The target was a YlbF family regulator: MNTVVKLDKQIIMHKMQELCSLLLQDEGYKEMRDMIDQFAADEQATTQYEKFMEKHQALEEKERQNIELLASEIQVYEEEERALYDHPLIRRFIYAQREFSQLHQQISHYFTKSVELNRLPESNELGKKACGCGGSCSGSH

The starting binder was a nanobody: QLQLVESGGGLVQAGGSMRLSCAASRNVEIYSVGWHRQAPGKQRELVAKILLIGASYADSVKGRFTISRDNTKNTVYLQMNSLKVEDTAVYYCAAGLNSNRPAYWGQGTQVTVSS

Let's begin with the site, numbering each chain sequentially rather than by an antibody scheme. The nanobody lay against a helical surface, where its CDR1 and CDR2 loops met a largely hydrophobic patch around the target's Ile36, Phe93 and Gln97. Its CDR3 covered a more polar stretch, including the target's Glu43, Thr46, Glu50 and Glu54. Nobody measured binding here: every structure and outcome we'll discuss was a computer prediction. Each variant was made from, and compared with, the best design up to that point, which I'll call the baseline.

## Variant 1: N98S and R101G

We start in CDR3 with N98S and R101G, a pair that underperformed badly in silico. In the baseline, the binder's Asn98 hydrogen-bonded to the target's Thr46, while its Arg101 formed salt bridges with the target's Glu43 and Glu50 and hydrogen bonds with Thr46 and Thr47. The variant could not be placed reliably on the target. Shortening one side chain and deleting the other probably dismantled that polar network, though we can't apportion the blame.

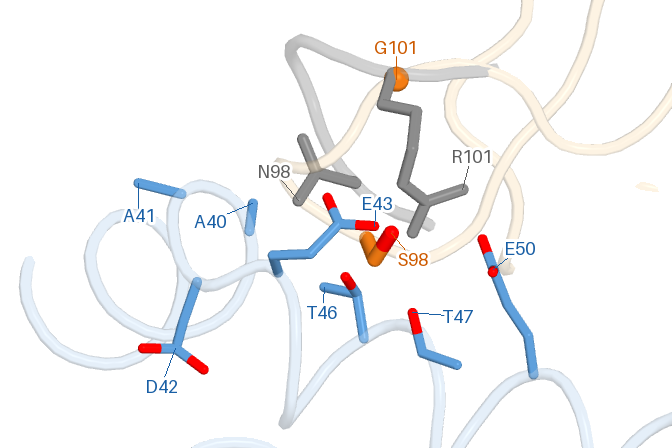
N98S and R101G laid onto the baseline pose, with old side chains in gray, new ones in orange, and target residues including Glu43, Thr46 and Glu50 in blue. The close-ups each come from a single predicted structure, whose polar contacts are dashed; a bond that most other predictions lack is treated as absent in the text.

## Variant 2: R26K and Y31L

Over in CDR1, R26K with Y31L was expected to hurt severely. The binder's Arg26 had rested against the target's Gln57, and its Tyr31 had only grazed the target's Met53. After the edits, no dependable binding mode emerged. Such modest contacts don't explain so large a loss, and neither edit was tested alone.

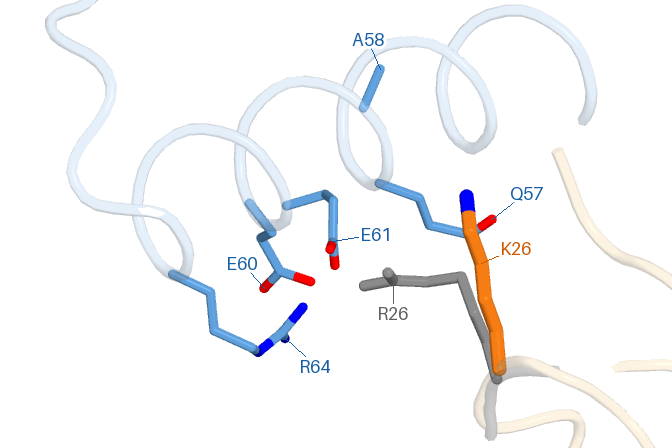
R26K superimposed on the baseline pose, near the target's Gln57, Glu60 and Glu61.

## Variant 3: I30F and L52G

Pairing I30F in CDR1 with L52G in CDR2 gave a variant that greatly underperformed in silico. The binder's Ile30 had leaned on the target's Gln97, and its Leu52 had covered the target's Ile36 and Phe93. Now the complex was uncertain. Glycine may have uncovered that hydrophobic patch and loosened the loop, or the phenylalanine may have fitted poorly.

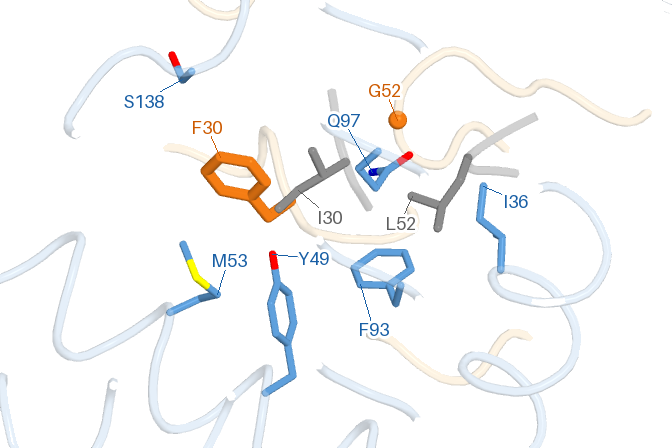
I30F and L52G, with target residues including Ile36, Phe93 and Gln97.

## Variant 4: L97N

The single CDR3 edit L97N was expected to hurt a great deal. The binder's Leu97 had nestled among the target's Phe39, Thr46, Tyr49 and Glu50, with a backbone hydrogen bond to that glutamate. With asparagine, the nanobody found no convincing position. The two side chains are similar in size, so I'd suspect polarity: an amide is costly to bury beside aromatic rings unless it finds hydrogen-bond partners.

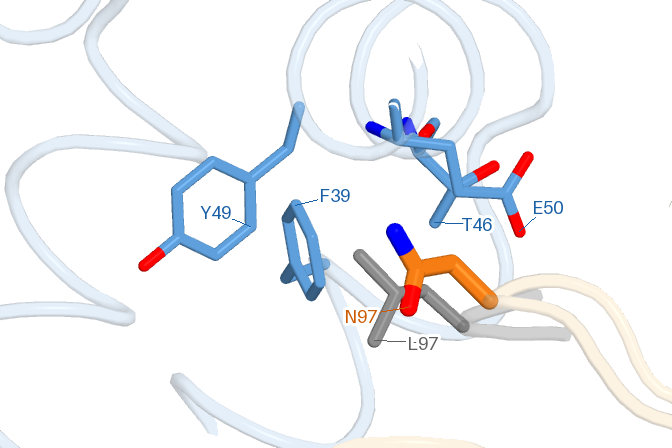
L97N overlaid on the baseline pose, among the target's Phe39, Thr46, Tyr49 and Glu50.

## Variant 5: Y104F

At the end of CDR3, Y104F underperformed in silico by a wide margin. The binder's Tyr104 had hydrogen-bonded to the target's Glu54, and the variant gave no trustworthy complex. Notice how little changed: phenylalanine keeps the ring and lacks only the hydroxyl. That suggests the hydroxyl's bond to the carboxylate was an important anchor.

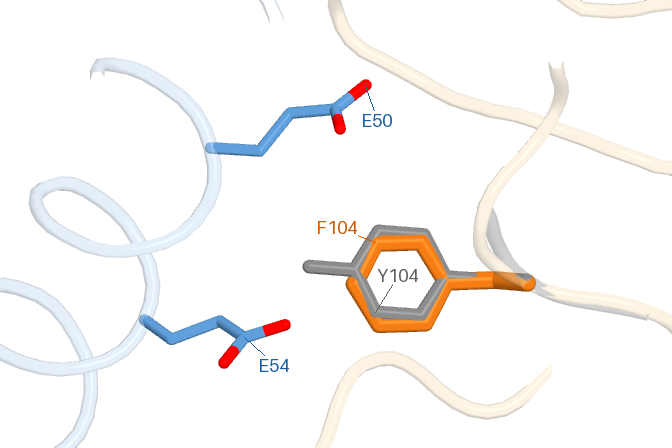
Y104F placed in the baseline pose, beside the target's Glu50 and Glu54.

## Variant 6: N98L

Next came N98L in CDR3, which was expected to hurt substantially. The binder's Asn98 had both touched the target's Thr46 and hydrogen-bonded to it, whereas with leucine the docking was unresolved. Leucine offers similar bulk without a polar group, so filling the space was apparently not enough.

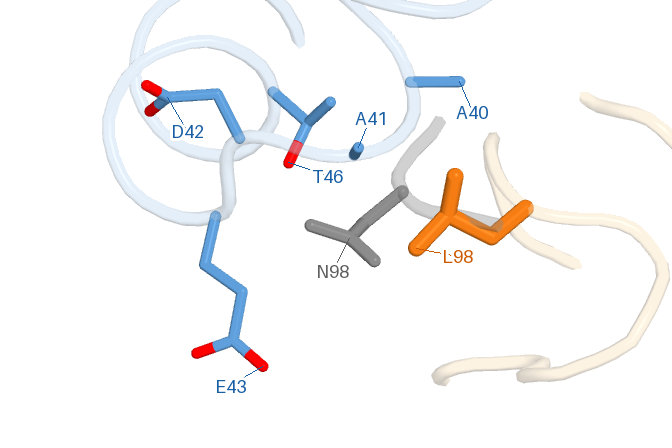
N98L, with the target's Ala40 through Glu43 and Thr46.

## Variant 7: N98Q

At the same position, N98Q heavily underperformed the baseline in silico. Glutamine retained the kind of amide that had engaged the target's Thr46, yet no reliable interface formed. Its extra methylene may have carried the amide past its partner. Taken with the leucine result, this suggests that the position needed both polarity and a particular reach.

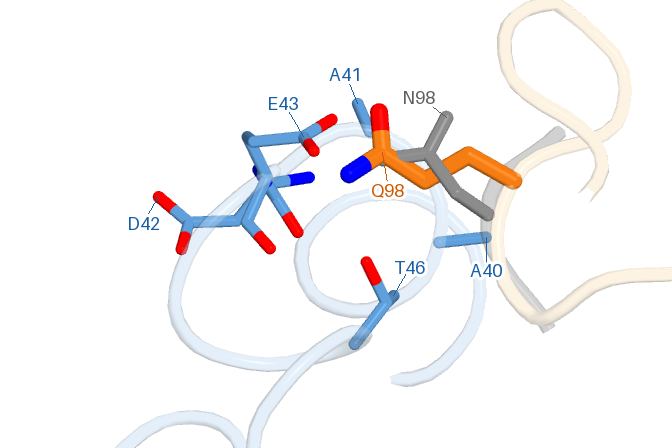
N98Q laid onto the baseline pose, near the target's Asp42, Glu43 and Thr46.

## Variant 8: L97Y and S99M

Two CDR3 edits together, L97Y and S99M, were expected to hurt. The binder's Leu97 had sat against the target's Phe39 and Tyr49, and its Ser99 had hydrogen-bonded to the backbone of the target's Ala40. The drop was less drastic than the preceding ones, but the variant's placement was still doubtful. Tyrosine might have crowded the leucine's niche, or the serine hydroxyl might have been missed.

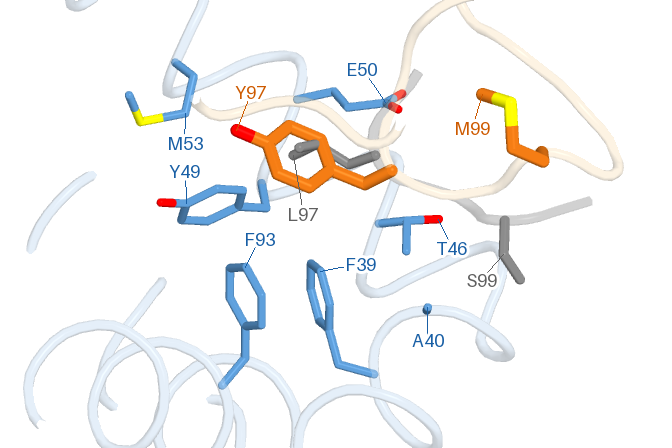
L97Y and S99M, with target residues including Phe39, Ala40 and Tyr49.

## Variant 9: Y31R and R101Y

With Y31R in CDR1 and R101Y in CDR3, the nanobody underperformed sharply in silico. The binder's Tyr31 had only brushed the target's Met53, whereas its Arg101 had paired with the target's Glu43 and Glu50. No credible arrangement replaced those contacts. Losing a positive charge beside the glutamates is a tempting explanation, but Tyr31 was also replaced in variant 2 and may have mattered more than it appeared to.

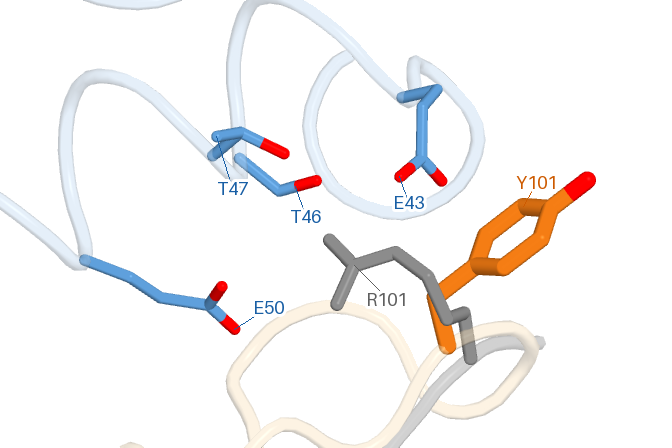
R101Y superimposed on the baseline pose, facing the target's Glu43, Thr46, Thr47 and Glu50.

## Variant 10: R26H and L97N

Combining R26H in CDR1 with L97N in CDR3 was expected to hurt badly. The binder's Arg26 had lain against the target's Gln57, and its Leu97 against the target's Phe39 and Tyr49, but the new complex was too uncertain to read. L97N had caused a large loss alone, so we learn little about histidine beyond its failure to compensate. The starting design remained the baseline.

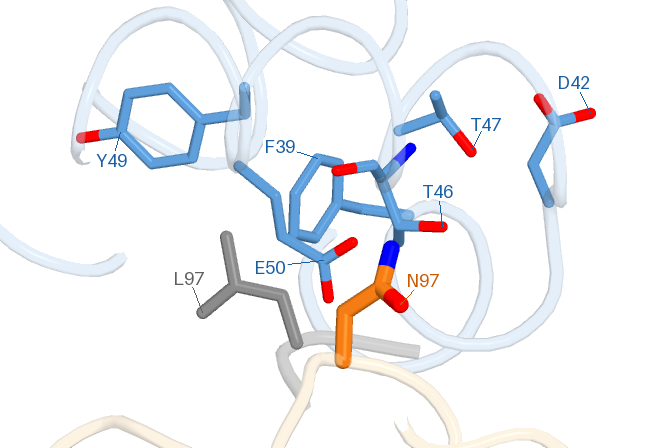
L97N overlaid on the baseline pose, with target residues including Phe39, Thr46 and Tyr49.

## Variant 11: S99K

The CDR3 edit S99K outperformed the baseline in silico. Lysine gave up the serine side chain's hydrogen bond to the target's Ala40, but preserved the backbone-to-backbone bond and the packing there. It also reached the target's Ala41 and formed a salt bridge with Asp37, while the binder's Leu52 picked up contact with the target's Gln97. A long, positive side chain plausibly suited an acid that serine couldn't reach. S99K was carried forward.

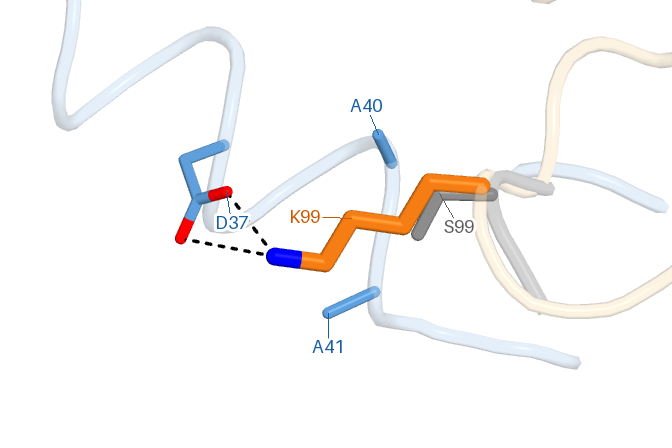
S99K beside the target's Asp37, Ala40 and Ala41.

## Variant 12: N98S and R101K

On that new baseline, the CDR3 edits N98S and R101K were expected to hurt greatly. The binder's Asn98 and Arg101 had engaged the target's Thr46 and its polar neighbours, and without them no clear binding mode remained. Unlike variant 1, this one kept the positive charge, which wasn't sufficient. Serine may have been too short, or lysine unable to reproduce arginine's spread of hydrogen bonds.

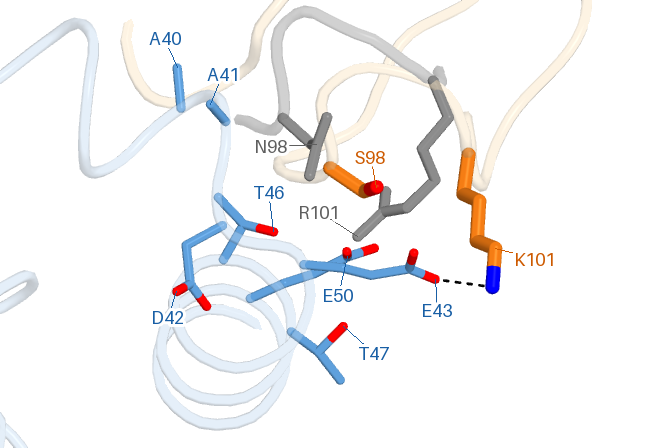
N98S and R101K, with the target's Glu43, Thr46, Thr47 and Glu50.

## Variant 13: I30W

Back in CDR1, I30W was expected to help. Isoleucine had contacted the target's Phe93 and Gln97 in this baseline, and tryptophan kept those partners while extending to Ile36 and Phe100. Its broad ring probably covered the hydrophobic patch more fully. Some packing disappeared elsewhere: the binder's Leu52, Ile53 and Arg101 no longer pressed against the target's Gln97, Ile36 and Glu43, respectively. Even so, I30W joined S99K in the baseline.

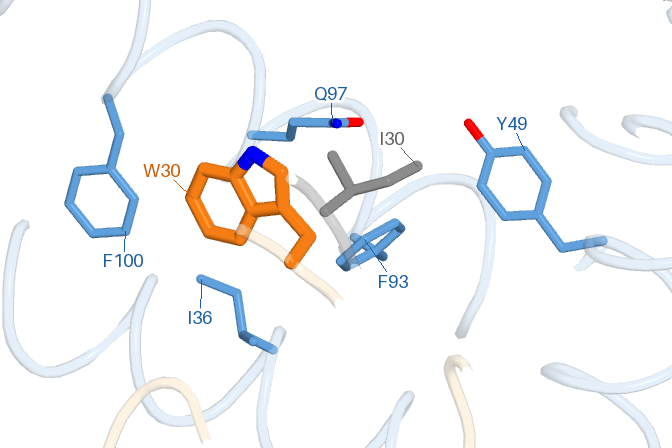
I30W, with the target's Ile36, Tyr49, Phe93, Gln97 and Phe100.

## Variant 14: L52I

In CDR2, L52I roughly matched the baseline in silico. Leucine had rested on the target's Ile36, and isoleucine did likewise, suggesting that this hydrophobic contact tolerated a change in branching. The baseline kept its leucine.

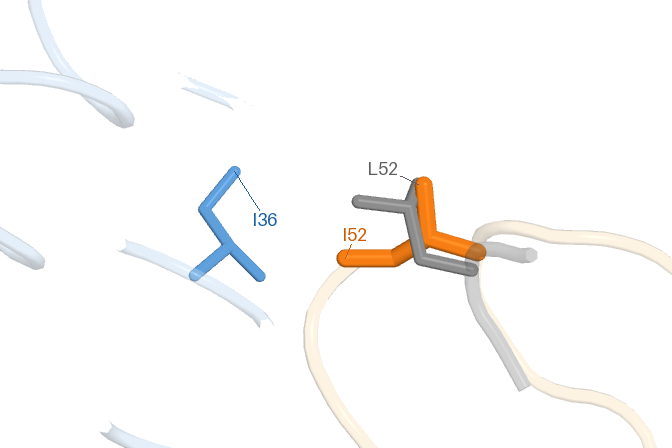
L52I next to the target's Ile36.

## Variant 15: R26M and A103S

A variant carrying R26M in CDR1 and A103S in CDR3 outperformed the baseline in silico. The binder's Arg26 had by now been hydrogen-bonding to the target's Gln57, which methionine only skimmed. Conversely, its Ala103 had hardly met the target's Glu50, and serine formed a hydrogen bond there. The binder's Arg101 lost its salt bridge to that glutamate and regained packing against the target's Glu43. The new hydroxyl may explain the gain, but neither edit was isolated. Both were carried forward.

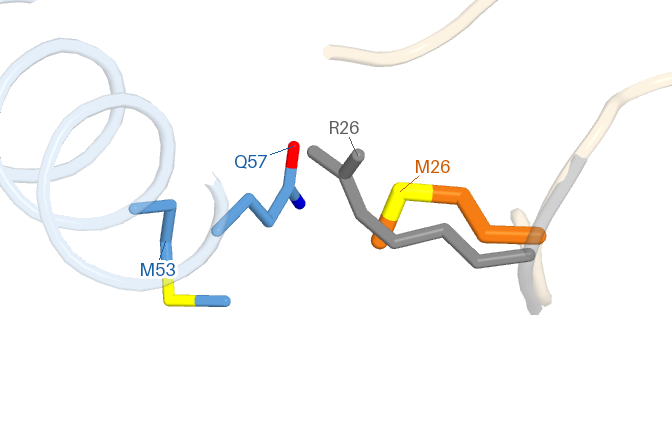
R26M near the target's Met53 and Gln57.

## Variant 16: L52I and K99L

Together, L52I in CDR2 and K99L in CDR3 were expected to hurt severely. The binder's Leu52 had contacted the target's Ile36, and its Lys99 had paired with the target's Asp37; the variant had no well-defined position. Because L52I was about neutral on the previous baseline, suspicion falls on K99L. Serine had managed here without a salt bridge, so a branched, oily side chain at this polar spot may have added to the cost of the lost charge.

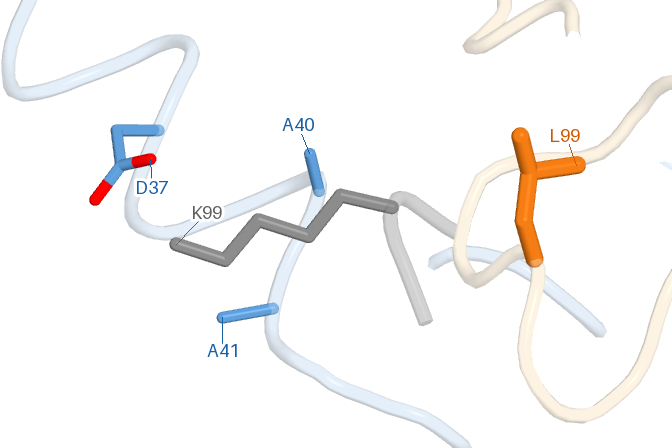
K99L placed in the baseline pose, beside the target's Asp37, Ala40 and Ala41.

## Variant 17: L52W and N98I

With L52W in CDR2 and N98I in CDR3, the design underperformed by a large margin in silico. The binder's Leu52 had touched the target's Ile36, and its Asn98 had hydrogen-bonded to the target's Glu43 and Thr46. The edited nanobody could not be docked with confidence. Losing the amide fits the other results at position 98, although a bulky tryptophan could also have contributed. Neither edit was kept.

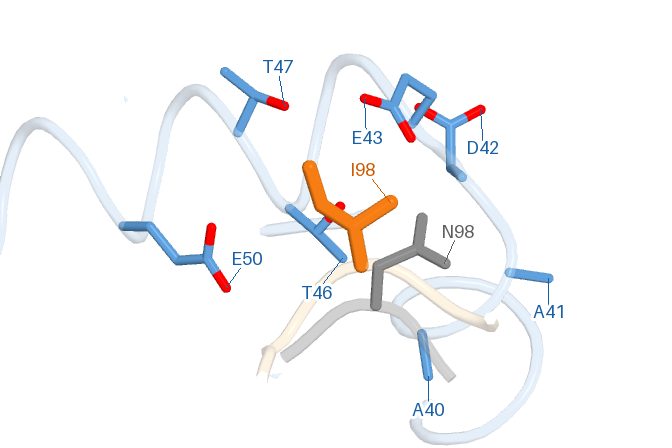
N98I laid onto the baseline pose, with target residues including Glu43 and Thr46.

## What this target wants

The best design overall was variant 15, which carried R26M, I30W, S99K and A103S and far outperformed the start in silico, with a confidently predicted interface.

Its sequence was: QLQLVESGGGLVQAGGSMRLSCAASMNVEWYSVGWHRQAPGKQRELVAKILLIGASYADSVKGRFTISRDNTKNTVYLQMNSLKVEDTAVYYCAAGLNKNRPSYWGQGTQVTVSS

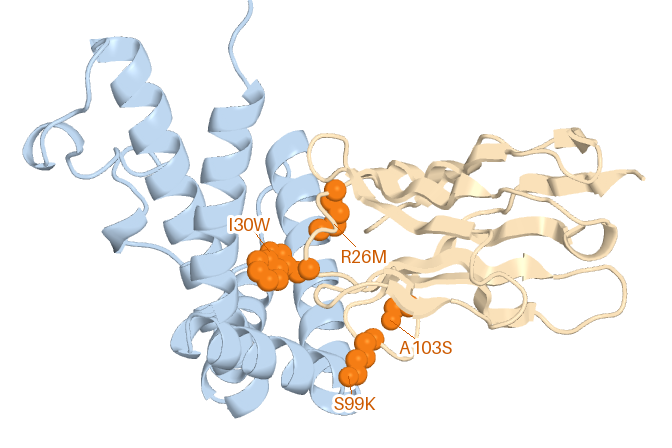
The whole final complex, with the target in pale blue, the binder in pale orange, and side chains that differ from the start as orange spheres.

So what should you take away? The predictions favored hydrophobic side chains in two places. At the target's patch around Ile36, Phe93 and Phe100, they preferred a broad tryptophan at binder position 30, supported by leucine or isoleucine at 52. Against the target's Phe39 and Tyr49, they preferred leucine at binder position 97.

Along the acidic stretch, they favored well-placed hydrogen-bond donors and positive charges in CDR3. That meant the binder's Asn98 and Arg101 facing the target's Glu43, Thr46 and Thr47, its Lys99 reaching the target's Asp37, and its Tyr104 offering a hydroxyl to the target's Glu54. The binder's Ser103 bonded to the target's Glu50, though its benefit was seen only together with R26M.

The predictions argued most directly against putting a polar amide at binder position 97, lengthening Asn98 or making it hydrophobic, and removing the Tyr104 hydroxyl. Paired edits also cautioned against leucine at 99 and, less clearly, against glycine at 52 or replacing Tyr31 or Arg101. On the polar part of this surface, even a conservative edit could be expected to hurt, so match a side chain's reach as carefully as its chemistry.